# Mutating a nanobody against a nitrate reductase chaperone

The target is the nitrate reductase molybdenum cofactor assembly chaperone from Thermaceae.

Target sequence: MNPNPTLKTLALAFEYPRQGSLGVLWEQTHSLPYTPAKLHLERFLKAVSQLKLSEREELHTRTLDLSPLFAPYVGFAVYGEDYRRGAFMAALNREMQGLGLELRGELPDHLAVVLNYLALAPEPLPELMELLEPALAAMCKTLKTMEPDNPYLHLLEAVRQAVRELPKAKAQDQAQRSPWPSLGAQSSPGGGIR

Starting nanobody, numbered sequentially: QLQLVESGGGLVQAGGSLRLSCTASGFTGLMGWFRQGPGKEREFVASIGPIGRVTNYADSVKGRFTISRDNAKNTLYLQMNSLKSEDTAVYYCAASIGVGFISSSDPSSYQYWGKGTRVTVSS

Modelled complex:
């Protein structure tokens, strides 16, 4: 199966910025289908294009690596330190090994790893599909509270749109609300634009 | 600045029940209840994750207290049943705005605190 190019490009956008990486991201983004995910990804790229490499490096580090309150890990967002995160990560790891996906020292529930998995998996792990929308919503709300002008809010919204565009159980057509009862009451693959 | 306001405290007879509420002025992730009894240090009572899927309780309240949240109303609850005199304390609502959570029984995991609501259990 050919990897989903939108999900692959989104995963790449989460990587640590290096010389030339922004040009690669723009080139890949221009080739994507015209979808809400692409529009939000372009907003991210436009925002970070105003920054020098050193400023993009600092932004990445303070947002994704060293933030005391924000971490881009799906299972951590939902389960915290509960044993169910470990079980979830073990199930993801088995799926990823079956696809030959390399984690390169990262945990299986890291959002970039999850995006690469979703780009390859014909039938993604059902628990992941249940948790994605509530986890992404929490990530967006936390980051917005911490730093409302942070460009990574656009990237997270691009991910939310791309996830909403996935065929969920092939027969699923979602309403505009979360497939979970509510985010705080208690997880969609979310509501949104198809 | 995020604000947390507790309500529902009062005087209740041993064996009775009481429901505490805590309304947050905005988004909260991990939330918890702590209490401080007369002459005692503040202690953990219960916590609930941002999605509501994970709850934790102090051993002294398991089976008697139930933590819950309604994120549409930004409100945290503590249902307290089978109350005992040792439950007499000021109860504090606590919250984190972080996306994940560890050490939910540790007060240092919470950045925001309410001013507390007093619960008195008479014998």
């Amino acid at each position: 199966m050919n990897p989903n190019p939108t999900l692959k490009t989104l995963a790449l956008a989460f990587e640590y910025p290096r010389q030339g990486s922004l040009g690669v991201l723009w080139e890949q983004t221009h080739s994507l289908p015209y979808t809400p995910a692409k529009l939000h990804l372009e907003r991210f790229l436009k925002a970070v294009s105003q920054l020098k490499l050193s400023e993009r490096e600092e932004l990445h580090t303070r947002t994704l690596d060293l933030s005391p309150l924000f971490a881009p890990y799906v299972g951590f967002a939902v389960y915290g330190e509960d044993y169910r995160r470990g079980a979830f990560m073990a199930a993801l790891n088995r799926e990823m090994q079956g696809l030959g996906l390399e984690l390169r020292g990262e945990l299986p529930d890291h959002l970039a790893v999850v995006l690469n998995y979703l780009a390859l998996a014909p039938e993604p792990l059902p628990e992941l599909m249940e948790l994605l929308e509530p986890a992404l919503a929490a990530m967006c709300k936390t980051l917005k509270t911490m730093e409302p002008d942070n460009p990574y809010l656009h990237l997270l919204e691009a991910v939310r749109q791309a996830v909403r565009e996935l065929p969920k159980a092939k027969a699923q057509d979602q309403a505009q609300r979360s497939p979970w009862p509510s985010l705080g009451a208690q997880s969609s693959p979310g509501g949104g634009i198809r | 600045q995020l604000q947390l306001v507790e309500s529902g405290g009062g005087l209740v007879q041993a064996g009775g029940s009481l429901r505490l509420s805590c309304t947050a002025s905005g988004f909260t992730g991990l939330m918890g209840w702590f209490r401080q009894g007369p002459g005692k240090e503040r202690e953990f009572v219960a916590s609930i994750g941002p999605i509501g899927r994970v709850t934790n309780y102090a051993d002294s309240v398991k089976g008697r207290f139930t933590i819950s949240r309604d994120n549409a109303k930004n409100t945290l609850y503590l249902q307290m049943n089978s109350l005992k005199s040792e439950d007499t304390a000021v109860y504090y609502c606590a919250a984190s705005i972080g996306v994940g959570f560890i050490s939910s029984s540790d007060p240092s995991s919470y950045q925001y605190w309410g001013k507390g609501t007093r619960v008195t259990v008479s014998s």

All structures and binding effects here are computed, and none has been tested experimentally.

## 1. R53G

Problem: Binder R53 hydrogen-bonds to target Y79 and has a backbone hydrogen bond with target R84. What does R53G do?

Solution: The modelled interaction gets much weaker, with no reliable pose. Glycine probably sacrifices side-chain bonding and loosens the loop. The starting design remains the running best.

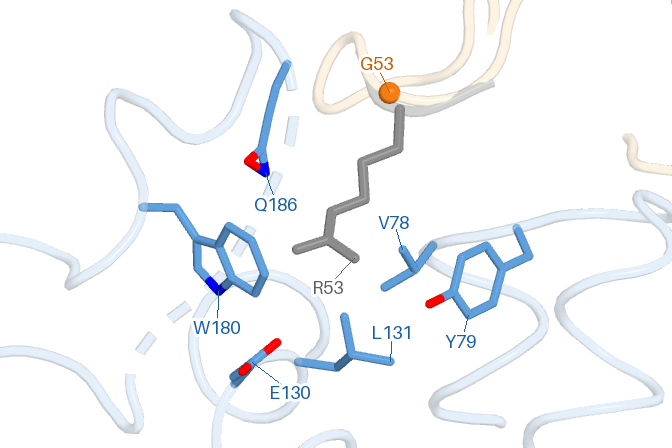
R53G near target Y79 and L131, with the old side chain gray, the new orange and target residues blue. Throughout, dashed lines are the polar contacts of just the one model drawn; only those that persist from model to model count as bonds in the text.

## 2. G29N+G52V+V54T

Problem: Binder G29 and G52 make no steady contact, while V54 rests against target Y79 and D82. How does this mutant fare?

Solution: The modelled interaction gets stronger, making this the running best. In a shifted pose, N29 hydrogen-bonds to target T142, V52 meets target V78 and Y79, and T54 hydrogen-bonds to target D82 and R84. Binder S104 and Q111 also engage target E81 and L69, respectively. Threonine adds a hydroxyl at valine's size, plausibly suiting its charged neighbours, but no mutation can be credited alone.

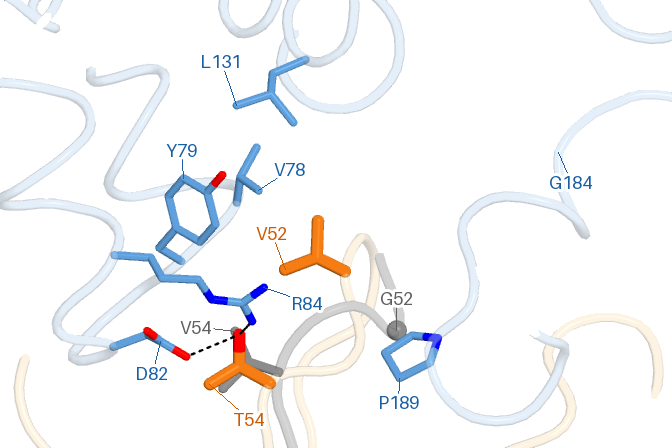
V54T+G52V near target V78, Y79, D82 and R84.

## 3. F27E+V52L+G100R

Problem: Binder F27 contacts target K141, V52 contacts target V78 and Y79, and G100 grazes target F76. What do two charges and a leucine bring?

Solution: A much weaker modelled interaction results, and the mutant is dropped. Its placement is uncertain; lost aromatic packing or crowding could be responsible.

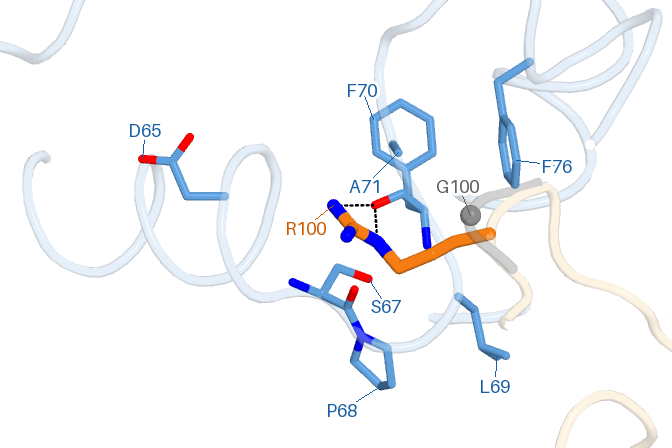
G100R near target L69 and F76.

## 4. V99Y

Problem: Binder V99 pairs its backbone with target L69 and nestles against target F70, A77 and T142. How does tyrosine compare?

Solution: The modelled interaction becomes much weaker, so valine stays. No dependable pose emerges, suggesting that the ring is too large for this site.

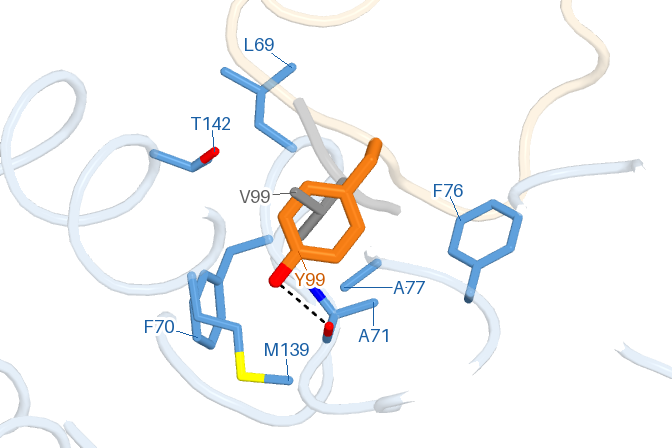
V99Y near target F70, A77 and T142.

## 5. R53Y+V99Y+I102L

Problem: Binder R53 now just brushes target S188, I102 skims target F76 and E81, and V99 sits as before. What happens when all three change?

Solution: The modelled interaction gets weaker, and the running best stands. The pose is unresolved, so contacts cannot explain why the loss is milder than with V99Y alone.

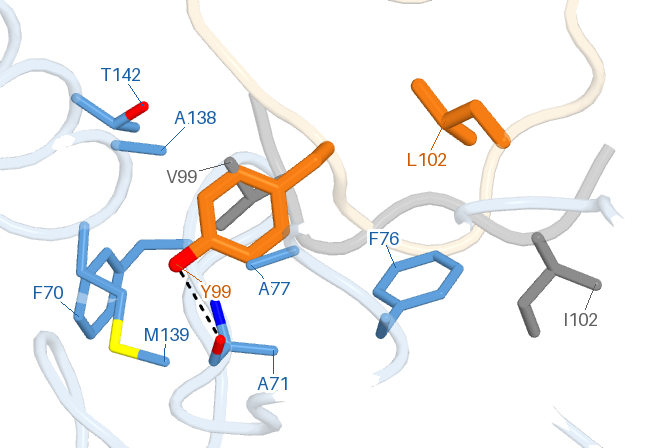
V99Y+I102L near target F70, F76 and A77.

## 6. T54N+V99Y

Problem: Binder T54 hydrogen-bonds to target D82 and R84, while V99 lies against target F70, A77 and T142. How does this pairing perform?

Solution: It leaves the modelled interaction much weaker and is discarded. There is no clear pose, and since V99Y alone could account for that, asparagine's effect is unknown.

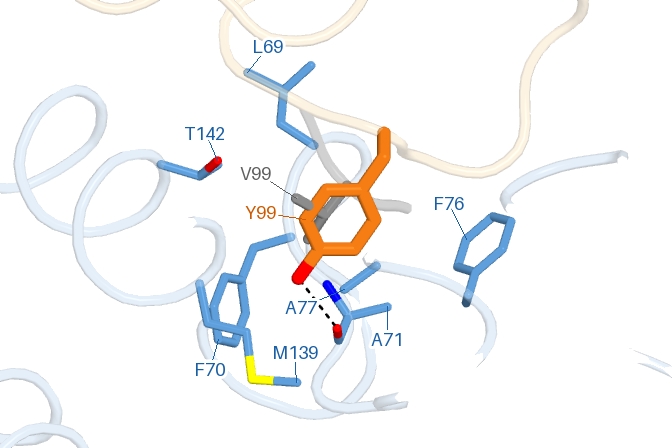
V99Y near target L69, F70 and M139.

## 7. R53G+F101G

Problem: Binder R53 and F101 only graze target S188 and F76, respectively. What does removing both side chains do?

Solution: The modelled interaction gets much weaker, so both are retained. The mutant cannot be placed reliably. Such light contacts hardly explain this; the glycines may make the loops too flexible.

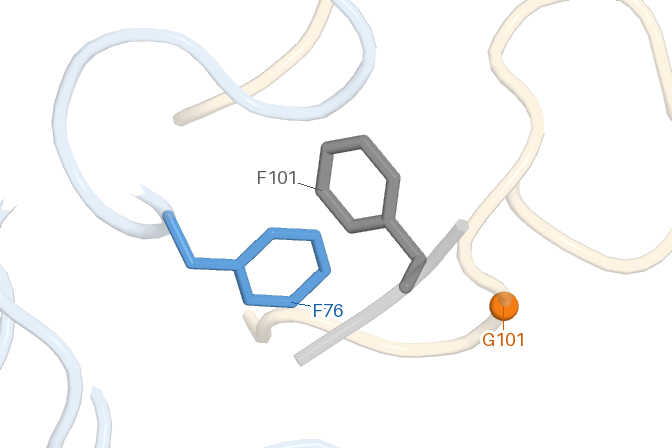
F101G beside target F76.

## 8. L30Y+G98S

Problem: Binder L30 has no steady partner, and G98 lightly touches target L69 and T142. What do two hydroxyl-bearing residues change?

Solution: This mutant becomes the running best, with a stronger modelled interaction. The pose moves, Y30 brushes target Y79, G80 and E81, and S98 packs against target L69 and hydrogen-bonds to its backbone. That bond may help, though neither mutation is tested alone.

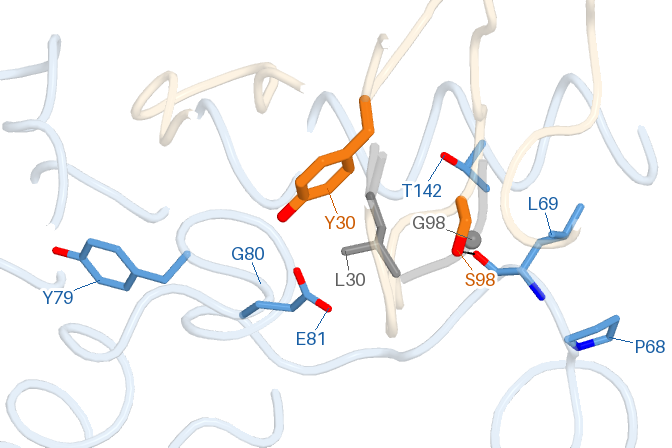
G98S+L30Y near target L69, Y79 and G80.

## 9. F101Y+S103K

Problem: Binder F101 skims target F76, and S103 skims target E81. How do tyrosine and lysine compare?

Solution: The modelled interaction gets stronger, and both mutations carry forward. As the pose adjusts, Y101 settles against target F76 and binder N56 hydrogen-bonds to target E81. K103 scarcely reaches E81, although their opposite charges may contribute alongside the aromatic packing.

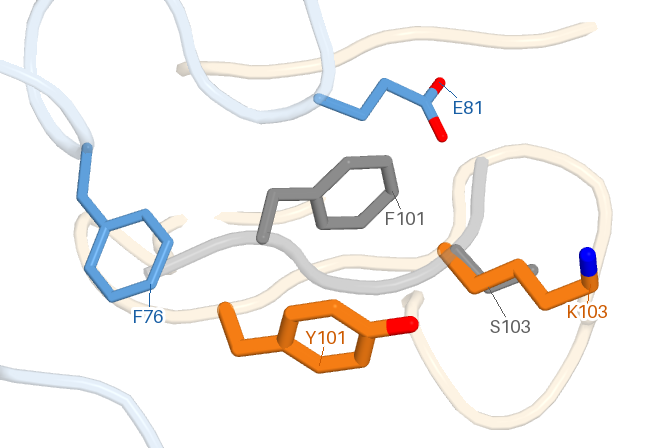
F101Y+S103K beside target F76 and E81.

## 10. P50V+I51M

Problem: Binder P50 grazes target A77, while I51 rests on target V78 and P134. What follows from these hydrophobic swaps?

Solution: The modelled interaction turns much weaker, and neither is kept. V50 has no steady contact, and M51 retains isoleucine's partners. The pose shifts, adding some packing but costing binder F27 and T54 their packing on target T142 and D82, and N56 its bond to target E81. Flexible methionine may seat the loop differently from branched isoleucine, or valine may crowd it.

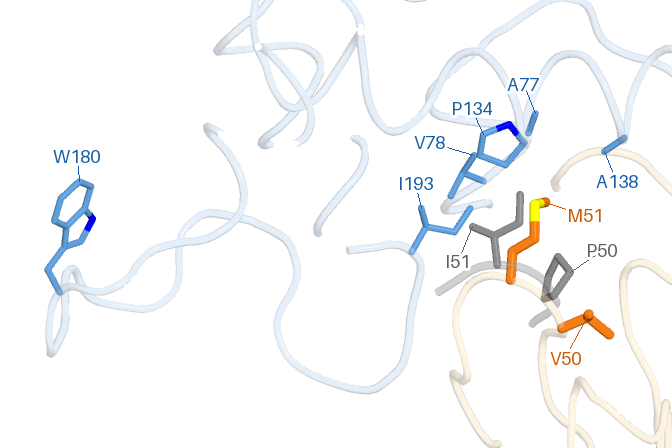
I51M+P50V near target A77, V78 and P134.

## 11. V52W+I97N

Problem: Binder V52 contacts target Y79. I97 lies against target L69 and T145, with a backbone hydrogen bond to target T142. How does this mutant fare?

Solution: Its modelled interaction is much weaker, leaving the running best unchanged. No trustworthy pose appears; tryptophan may be too bulky, or asparagine too polar beside target L69.

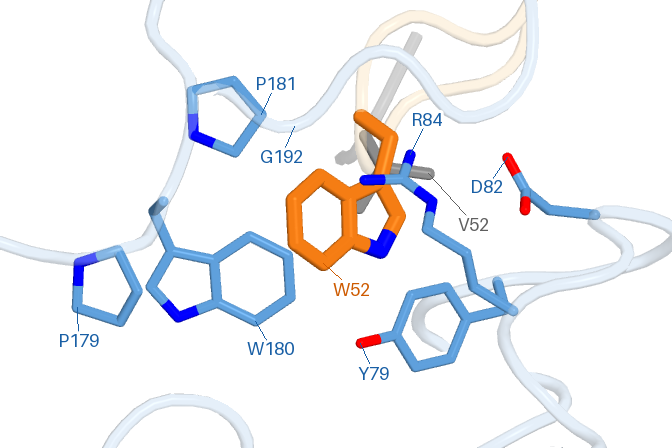
V52W near target Y79, D82 and R84.

## 12. I51F+V52F+I97H

Problem: Binder I51 meets target V78 and P134, V52 meets target Y79, and I97 meets target L69, T142 and T145. What happens with rings at all three?

Solution: The modelled interaction gets much weaker, and the mutant is set aside. Its pose is uncertain, but rings may fit poorly where compact, branched side chains sat.

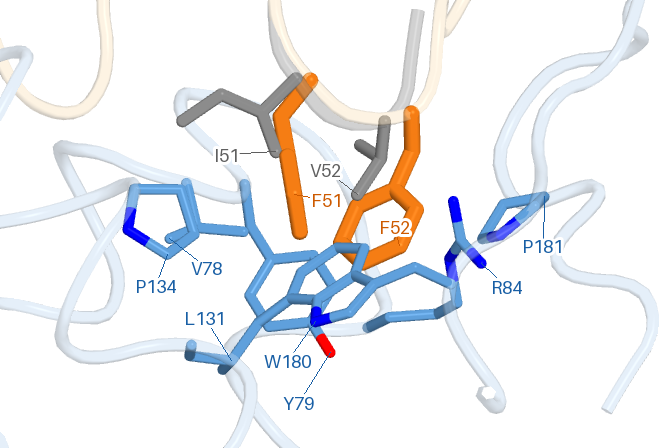
I51F+V52F near target V78, Y79 and P134.

## 13. F27D+G100Y

Problem: Binder F27 covers target A138, K141 and T142, while G100 pairs its backbone with target L69. What do aspartate and tyrosine do?

Solution: They make the modelled interaction much weaker and are dropped. No pose is well defined. As in mutant 3, an acid replaces the ring while glycine gains bulk, so either could be responsible.

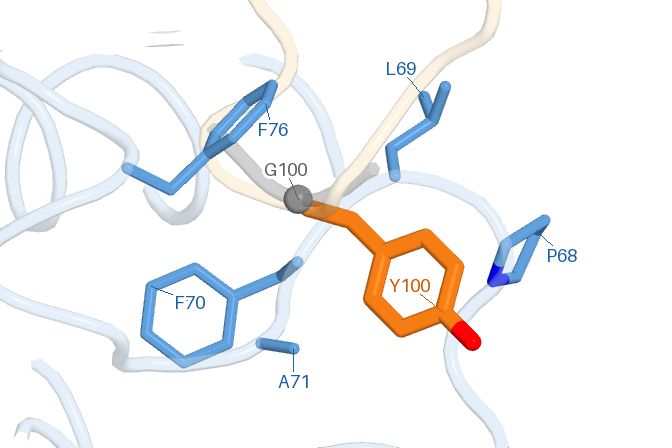
G100Y near target L69 and F76.

## 14. V52E+T54H+N56K

Problem: Binder V52 touches target Y79, while T54 and N56 hydrogen-bond to target D82 and E81, respectively. How does this combination perform?

Solution: The running best stays, as the modelled interaction gets much weaker. Without a credible pose, lost hydrogen bonds and repulsion between E52 and target D82 are only possible explanations.

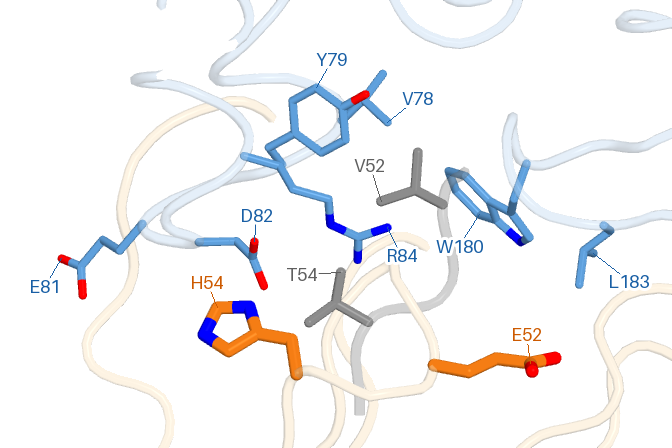
T54H+V52E near target Y79, E81 and D82.

## 15. S98V+V99L

Problem: Binder S98 and V99 both hydrogen-bond to the backbone of target L69, and V99 sits among target F70, A77, A138, M139 and T142. What does slightly more bulk do?

Solution: The modelled interaction becomes much weaker, and neither mutation is retained. The binder has no settled placement. Valine removes serine's hydroxyl, and leucine, like tyrosine, may overfill the site at position 99.

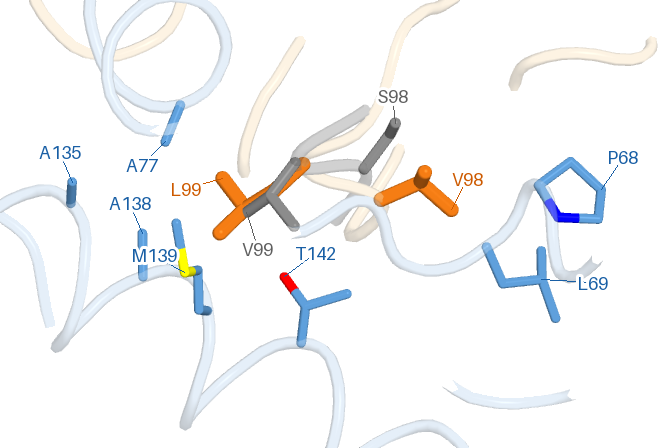
V99L+S98V near target L69, A77 and M139.

## 16. P50A

Problem: Binder P50 makes only glancing contact with target A77. How does alanine compare?

Solution: The modelled interaction gets stronger, and P50A joins the running best. A50 has no steady contact itself, but binder N29 and Y30 gain hydrogen bonds to the backbones of target A77 and G80. Binder I97 gains packing on target T142 as F27 loses it, and S98 loses its hydrogen bond to target L69. The benefit is probably indirect, with proline's removal letting the loops resettle.

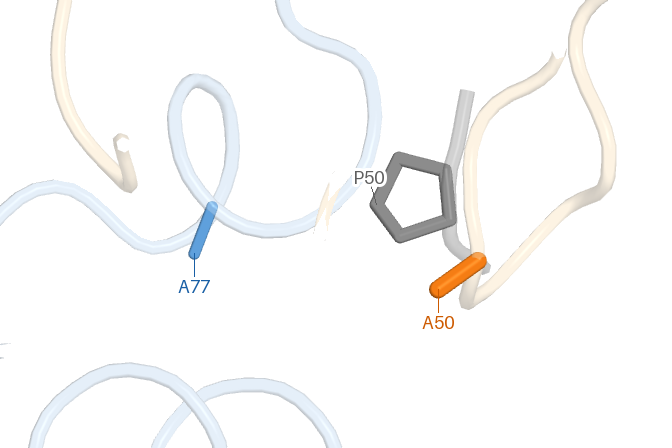
P50A beside target A77.

## What the predictions favor

The overall best is G29N+L30Y+P50A+G52V+V54T+G98S+F101Y+S103K, with a confidently predicted interface and a much stronger modelled interaction than the start.

Final sequence: QLQLVESGGGLVQAGGSLRLSCTASGFTNYMGWFRQGPGKEREFVASIGAIVRTTNYADSVKGRFTISRDNAKNTLYLQMNSLKSEDTAVYYCAASISVGYIKSSDPSSYQYWGKGTRVTVSS

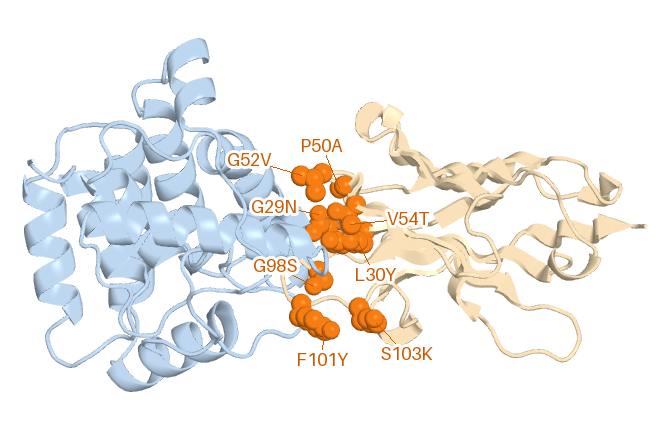
The final complex, with the target pale blue, the binder pale orange and mutated side chains as orange spheres.

The predictions favor compact, branched hydrophobic residues at the core: binder V99 among target F70, A77, A138, M139 and T142, I97 against target L69 and T145, and I51 and V52 over target V78, Y79 and P134. The backbones of binder V99 and G100 pair with target L69, with small S98 alongside. Rings suit binder 27, against target A138 and K141, and binder 101, against target F76.

Neutral polar side chains suit the target's charged stretch: binder T54 bonds to target D82 and R84, and binder N56 and S104 to target E81. With alanine at binder 50, N29 and Y30 also reach the target backbone.

The clearest substitutions to avoid in the binder are V99Y and R53G, each unfavorable alone. Combined mutants also argue, less decisively, against acids at 27, bulk at 51, 52 or 100, polar residues at 97 and leucine at 99.